A tryptophan in one of the target's helices marked this site, alongside hydrophobic side chains, several arginines and an acidic loop. The target was an antitoxin VbhA domain-containing protein from Rhizobium sp. NFR07, possibly a single domain of it, and the binder was a nanobody.

Target sequence: MTQERRRAVFETILKKTEERGDKFEDDPGFRASVEEWITGTIEISDLWERYRALCRMRQSAKAVIRSKLK

Starting nanobody: EVQLLESGGGLVQPGGSLRLSCAASGRTSSIDVMAWFRQAPGKERELVSEIYSGGSTNYADSVKGRFTISRDNSKNTLYLQMNSLKPEDTAVYYCNAFRFGRRRSGEYWGQGTLVTVSS

The predicted pose of the binder on its target:
């Protein structure tokens, strides 16, 4: 995909997230990864895996906190 | 909550074709990305193809020109048309769906469907 197409995919996802009353990701590291993808430094599958990893890390941290608060 | 169910796997000769289906049910209207992954015996799971809610698609280099991803929104079904199949395409194929959101994100996987390409 061209840089123009990559930005359009990202903007579509942003728009749809806001339309459903949510907010897109504002983590600075992930936002930097979005720009790496747009410029061609990484591929789209790398970008989505980074976001999936971020989400999985948040879920794991919640589980650890719950187990310590017994 | 989203459930994914793959079908269409089987045994096929080299050069043959198969079409995989992934039926999605539940809260499917907010899915942002759907994808096919595959895992061959003794190998790591790899991305095969993906489709975004805006209609843009992406393919692994190893399948470009041979595989086509598509989605029928009226049936909530994801397809993978596989042509010119090779023995190296033998794998369990998984359907995957993802929804972005700081308040509510979700990642969903199917159980997989086996594709065997052998003479």
């Amino acid at each position: 995909m061209t840089q123009e197409r990559r930005r359009a995919v990202f903007e579509t996802i942003l728009k749809k997230t806001e339309e459903r009353g949510d907010k897109f990701e504002d983590d600075p590291g992930f936002r930097a990864s979005v720009e790496e993808w747009i410029t061609g430094t990484i591929e789209i599958s790398d970008l989505w895996e980074r976001y999936r990893a971020l989400c999985r890390m948040r879920q794991s941290a919640k589980a650890v906190i719950r187990s310590k608060l017994k | 909550e989203v459930q994914l169910l793959e079908s269409g796997g089987g045994l096929v000769q080299p050069g043959g074709s198969l079409r995989l289906s992934c039926a999605a049910s539940g809260r499917t209207s907010s899915i942002d990305v759907m994808a096919w992954f595959r895992q061959a015996p003794g190998k790591e799971r790899e991305l095969v193809s993906e489709i975004y809610s805006g209609g843009s698609t992406n393919y692994a280099d190893s399948v470009k020109g041979r595989f086509t991803i598509s989605r029928d929104n009226s049936k909530n079904t994801l397809y993978l048309q596989m042509n010119s199949l090779k023995p190296e395409d033998t794998a369990v194929y998984y359907c995957n769906a993802f929804r972005f959101g700081r308040r509510r994100s979700g990642e969903y996987w199917g159980q997989g469907t086996l594709v065997t390409v052998s003479s």

All structures and changes in binding were computed, not measured. Residues are numbered sequentially along each chain, without an antibody numbering scheme.

At the start, the binder's CDR1 loop paired Asp32 with target Arg20, while CDR2 laid Tyr52 against target Met1 and Val9. In CDR3, Phe100 sat among target Ile13, Phe24, Trp48 and Tyr51. Each step altered the incumbent, the best design up to that point.

## Step 1: S56D+E107L

Here S56D+E107L greatly raised predicted binding. In CDR2, Ser56 had only grazed target Val9, whereas aspartate packed against it and formed a salt bridge with target Arg5. In CDR3, Leu107 gave up glutamate's salt bridge to target Arg52 but still rested against that residue and reached target Trp48. The new charge pair or the hydrophobic contact could have helped, and their shares could not be separated. Both substitutions were carried forward.

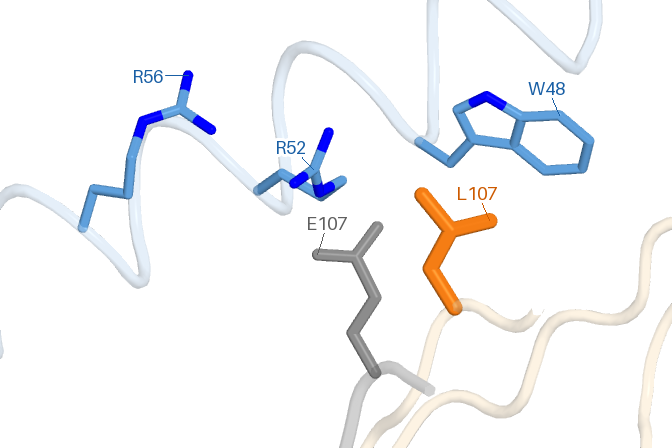
E107L beside target Trp48, Arg52 and Arg56, with the old side chain gray, the new one orange and target residues blue. Each close-up shows one of several predicted models, with close polar atoms joined by dashes; the text goes by what most predictions agree on, which may be fewer bonds.

## Step 2: D56P

The D56P variant was predicted to associate less readily than the incumbent. Proline preserved the contact with target Val9 but could not pair with target Arg5, and binder Arg99 lost a salt bridge to target Asp22. Packing alone seemed unable to replace the negative charge, so Asp56 stayed.

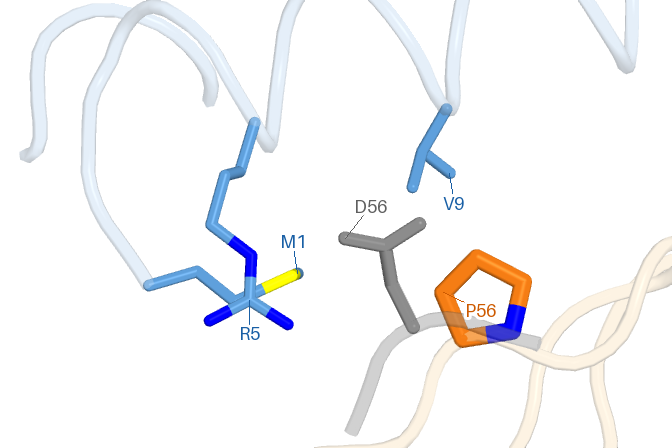
D56P with target Met1, Arg5 and Val9.

## Step 3: F98V

I'd call F98V a loser for predicted binding. Phe98 in CDR3 had spanned target Trp48 and Tyr51, while valine reached only Tyr51. Binder Phe100 picked up contact with Trp48, but binder Asn58 and Gly101 lost hydrogen bonds to the target. Valine was probably too short to cover this aromatic surface, and Phe98 was retained.

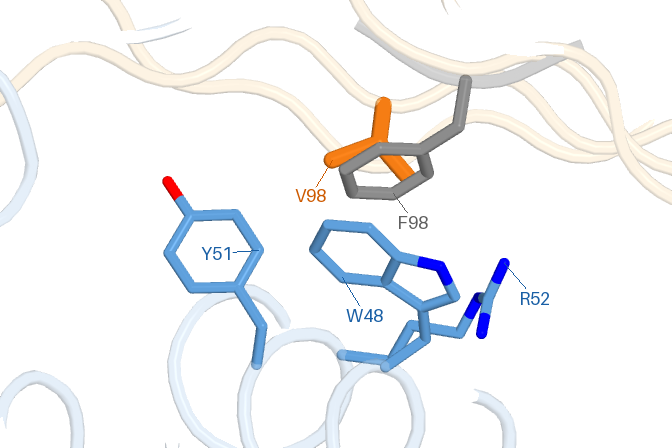
F98V next to target Trp48, Tyr51 and Arg52.

## Step 4: D56G

Here D56G sharply lowered predicted binding and was dropped. Glycine kept neither the salt bridge to target Arg5 nor the packing against target Val9. The nanobody shifted, with its framework Phe37 leaving target Ser45 and Trp48 for Arg52. Set beside the milder loss with proline, this suggested that both the charge and the packing of Asp56 helped position the binder.

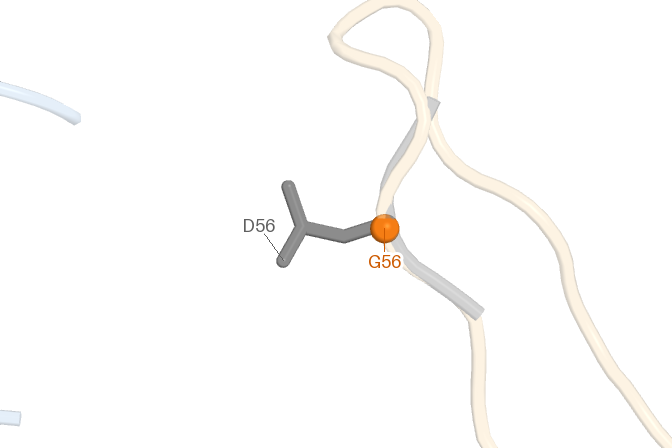
D56G, with the old binder laid onto the new pose and no target residue near enough to draw.

## Step 5: D32R

The D32R variant was modelled as associating far less readily than the incumbent. Asp32 in CDR1 had touched target Ile13 and paired with target Arg20, but the variant could not be placed reliably. A longer, positive side chain facing Arg20 plausibly turned attraction into repulsion. The aspartate remained.

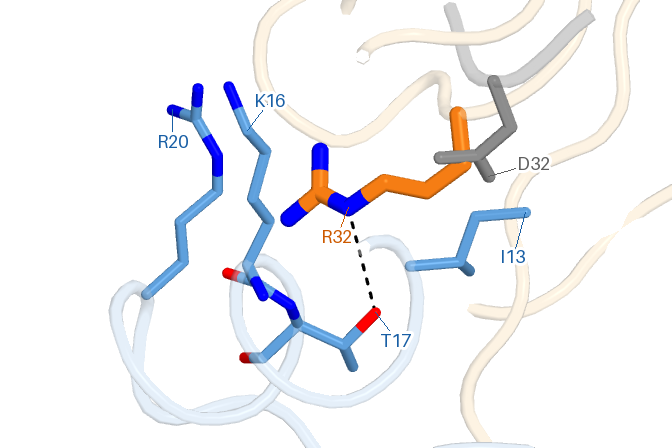
D32R with target Ile13, Lys16, Thr17 and Arg20.

## Step 6: R102Q+R104N

I'd count R102Q+R104N as a loss for predicted binding. Both CDR3 positions kept their backbone hydrogen bonds to the target's acidic loop. However, the salt bridges from Arg102 to target Glu25 and Asp26 gave way to a hydrogen bond from glutamine to Asp26. The lost attraction may have outweighed any relief from repulsion by target Arg58, though neither substitution was tested alone. Both arginines stayed.

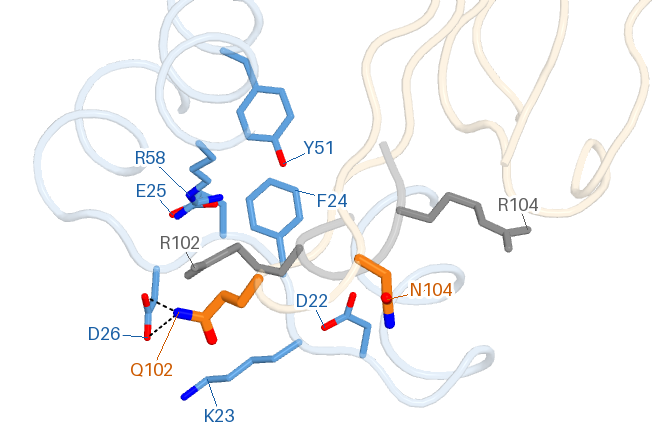
R102Q+R104N along target Asp22 through Asp26, with target Tyr51 and Arg58.

## Step 7: G101I

Here G101I cut predicted binding steeply and was discarded. This CDR3 position kept its backbone hydrogen bond to target Tyr51, but the nanobody moved, separating binder Ser30 from target Arg20 and binder Asp32 from target Ile13. The loop may have lacked room for a branched side chain, or needed a backbone shape that glycine adopts more easily.

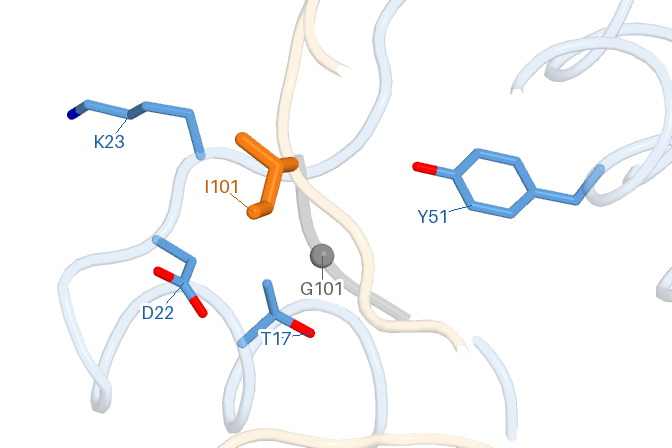
G101I among target Thr17, Asp22, Lys23 and Tyr51.

## Step 8: G54Y

The G54Y variant was expected to associate much less readily than the incumbent. Tyrosine in CDR2 lay against target Thr12, which glycine had only brushed. Meanwhile, binder Tyr52 lost target Met1 and Trp37, and binder Asp32 lost target Ile13. The added bulk apparently disturbed more useful packing, so Gly54 was kept.

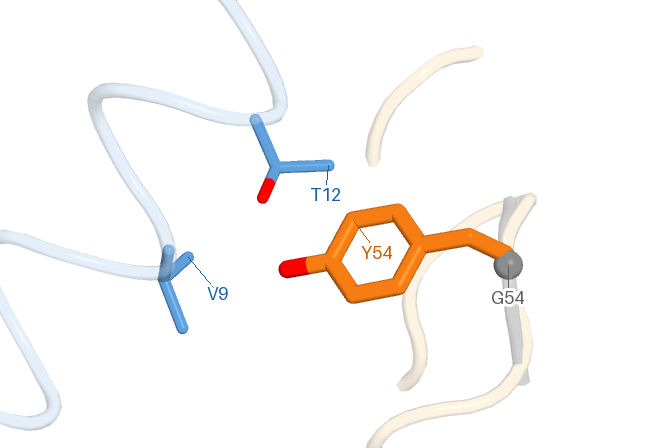
G54Y near target Val9 and Thr12, with the old binder laid onto the new pose.

## Step 9: G101D

I'd call G101D a heavy loser for predicted binding. The backbone hydrogen bond to target Tyr51 survived, but the new carboxylate sat near target Asp22, and binder Arg99 lost contact with target Arg20. Repulsion may have contributed, yet uncharged isoleucine had also fared badly, making the loss of glycine itself the likelier common cause. The incumbent stood.

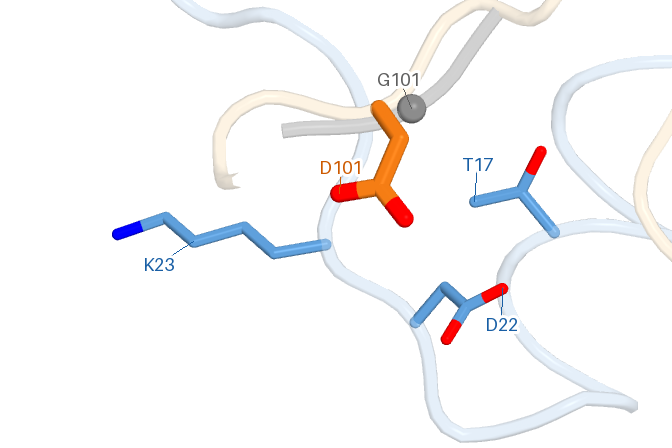
G101D beside target Thr17, Asp22 and Lys23.

## Step 10: I31F

Here I31F raised predicted binding and entered the incumbent. Neither side chain at this CDR1 position made lasting contact with the target. Elsewhere, binder Phe100 gained target Leu47, while binder Ser30 and Phe37 lost target Arg20 and Ser45, respectively. These contacts did not explain the gain, although an indirect effect on loop shape was possible.

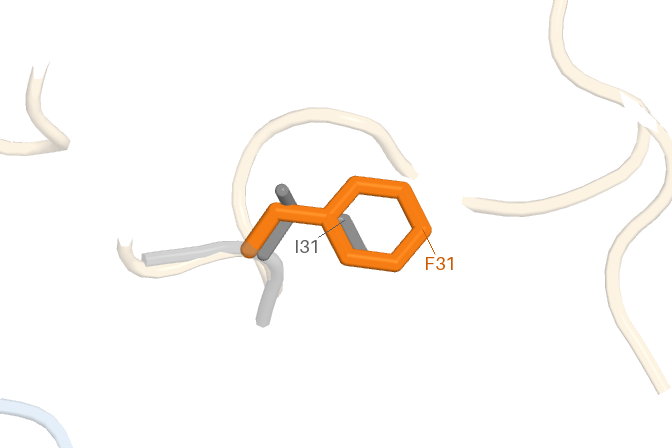
I31F, with no target residue close enough to draw.

## Step 11: Y52W

The Y52W variant was predicted to associate more readily than the incumbent, and replaced it. Tryptophan in CDR2 retained target Met1, Val9 and Trp37 and exchanged target Ile44 for Ile13. Binder Phe37 gained target Ile44 and Ser45, although binder Phe100 and Gly101 let go of target Tyr51. The larger ring probably filled this hydrophobic patch more completely.

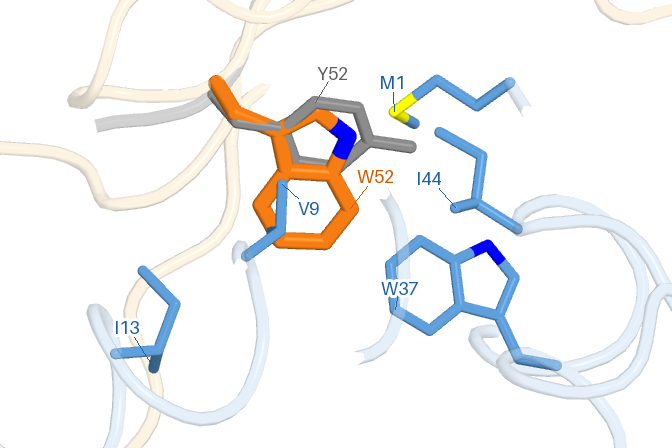
Y52W among target Met1, Val9, Ile13, Trp37 and Ile44.

## Step 12: S105Y

I'd rate S105Y a loser for modelled binding. Ser105 in CDR3 had both touched and hydrogen-bonded to target Tyr51. Tyrosine extended to target Cys55 but lost that bond, and binder Leu107 lost its own contact with Tyr51. A small polar side chain seemed the better fit, and serine stayed.

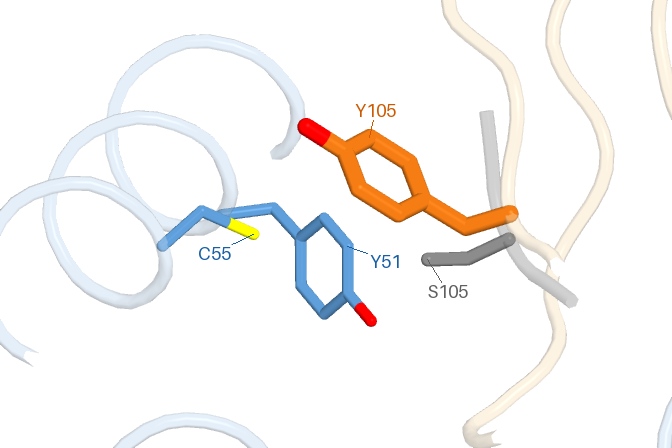
S105Y with target Tyr51 and Cys55.

## Step 13: S53D+G101N

Here S53D+G101N greatly lowered predicted binding, and neither substitution was kept. Binder Ser53 in CDR2 had rested against target Lys16, and binder Gly101 had skimmed target Thr17 and the acidic loop. The variant had no dependable placement from which to read new contacts. Earlier results made the glycine replacement suspect, leaving the effect of S53D unknown.

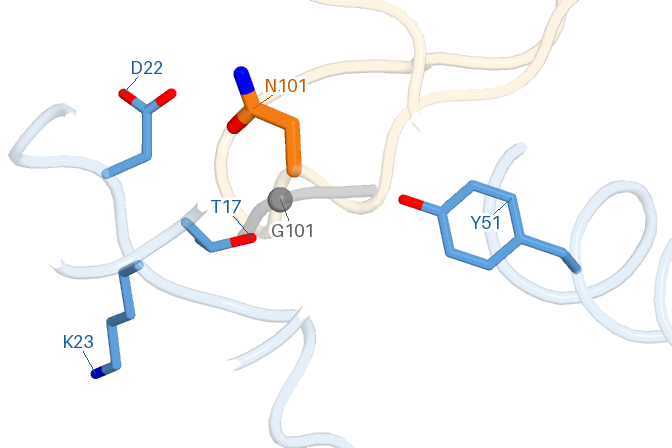
G101N with target Thr17, Asp22, Lys23 and Tyr51.

## Step 14: G101L+L107V

The G101L+L107V variant was computed to associate far less readily than the incumbent, and was set aside. Its position on the target was uncertain. Leucine at binder position 101 may have crowded the acidic loop, while valine may have fallen short of target Trp48, Tyr51 and Arg52, which binder Leu107 had covered. Either or both could have contributed.

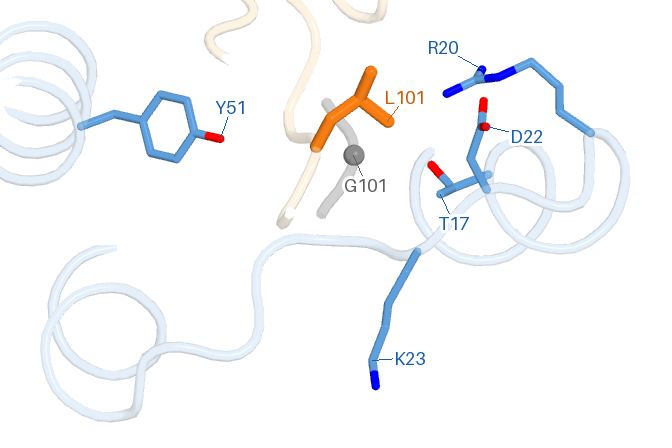
G101L near target Thr17, Arg20, Asp22, Lys23 and Tyr51.

## Step 15: W52H+R102K

I'd call W52H+R102K a large loss for predicted binding. Binder His52 no longer reached target Ile13, and framework Phe37 and Leu47 of the binder came away from target Ile44. Binder Lys102 preserved arginine's backbone hydrogen bonds and its salt bridge to target Asp26. That pointed toward the smaller ring at position 52 without isolating it. Neither substitution was adopted.

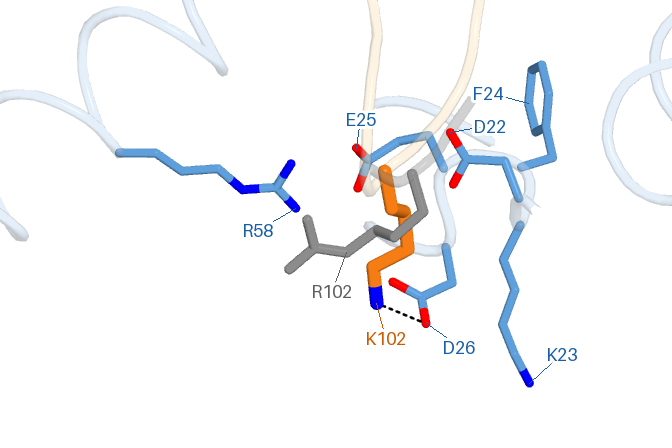
R102K along target Asp22 through Asp26, with target Arg58.

## Step 16: F100D+R103L

Here F100D+R103L reduced predicted binding severely, leaving no trustworthy model of the complex. Binder Phe100 had nestled among target Ile13, Phe24, Phe30 and Trp48, while binder Arg103 had lain against target Asp22. Putting a charge into that hydrophobic cluster was probably costly, though removing a positive residue beside the acidic loop may also have mattered. The incumbent was unchanged.

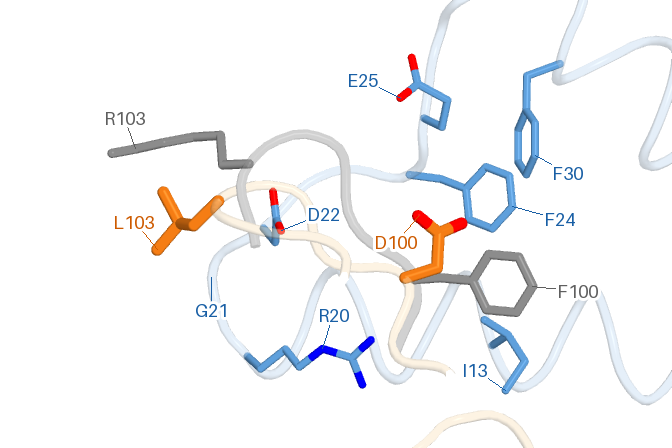
F100D+R103L laid onto the earlier design's pose, with target residues including Ile13, Arg20, Asp22, Phe24 and Phe30.

## Step 17: D32N+D56S

The D32N+D56S variant was predicted to associate far less readily than the incumbent, and was rejected. It removed the binder charges that had paired with target Arg20 and Arg5, and no reliable arrangement emerged. Neutral polar side chains seemed inadequate replacements, although the cost could not be divided between the positions.

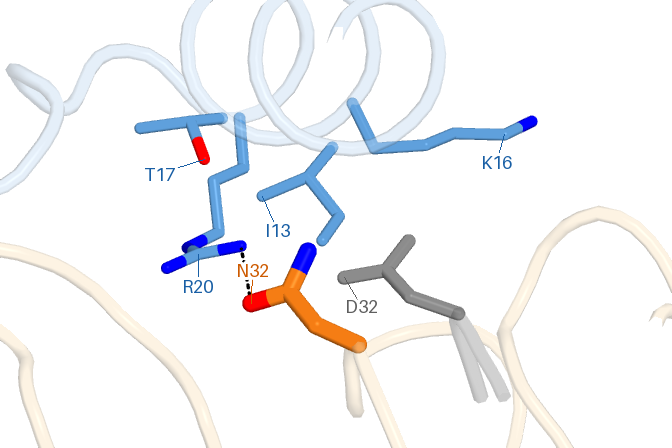
D32N beside target Ile13, Lys16, Thr17 and Arg20.

## The design and the site

The best design was the incumbent from step 11, carrying I31F+Y52W+S56D+E107L. Its predicted binding was far better than the starting nanobody's, and its interface was modelled with confidence.

Final nanobody: EVQLLESGGGLVQPGGSLRLSCAASGRTSSFDVMAWFRQAPGKERELVSEIWSGGDTNYADSVKGRFTISRDNSKNTLYLQMNSLKPEDTAVYYCNAFRFGRRRSGLYWGQGTLVTVSS

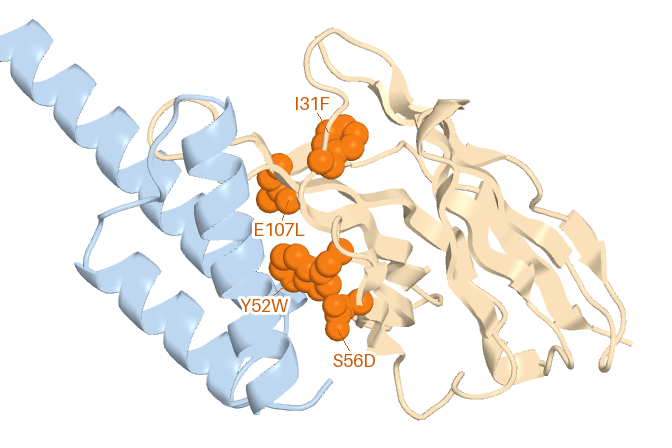
The whole final complex, with the target pale blue, the binder pale orange and side chains that differ from the start as orange spheres.

The predictions favored large hydrophobic side chains against the target's helices. Binder Trp52 covered the patch around target Val9, Ile13 and Trp37, and binder Phe100 occupied the cluster around target Phe24 and Phe30. Binder Phe98 and Leu107 lay over target Trp48 and Tyr51, although Leu107 and Phe100 were never tested alone. Phenylalanine was also preferred to isoleucine at binder position 31, for no evident reason.

Around that core, they favored complementary charges: aspartates at binder positions 32 and 56 facing target Arg20 and Arg5, and probably a positive residue at binder position 102 facing target Asp26. The backbone of binder residues 102 to 104 supplied hydrogen bonds to the same acidic loop.

They also favored keeping binder Gly54, Gly101 and Ser105 small. The changes to avoid, by these predictions, were adding bulk at those positions, shrinking the aromatic core or putting a charge in it, and neutralizing or reversing the paired charges.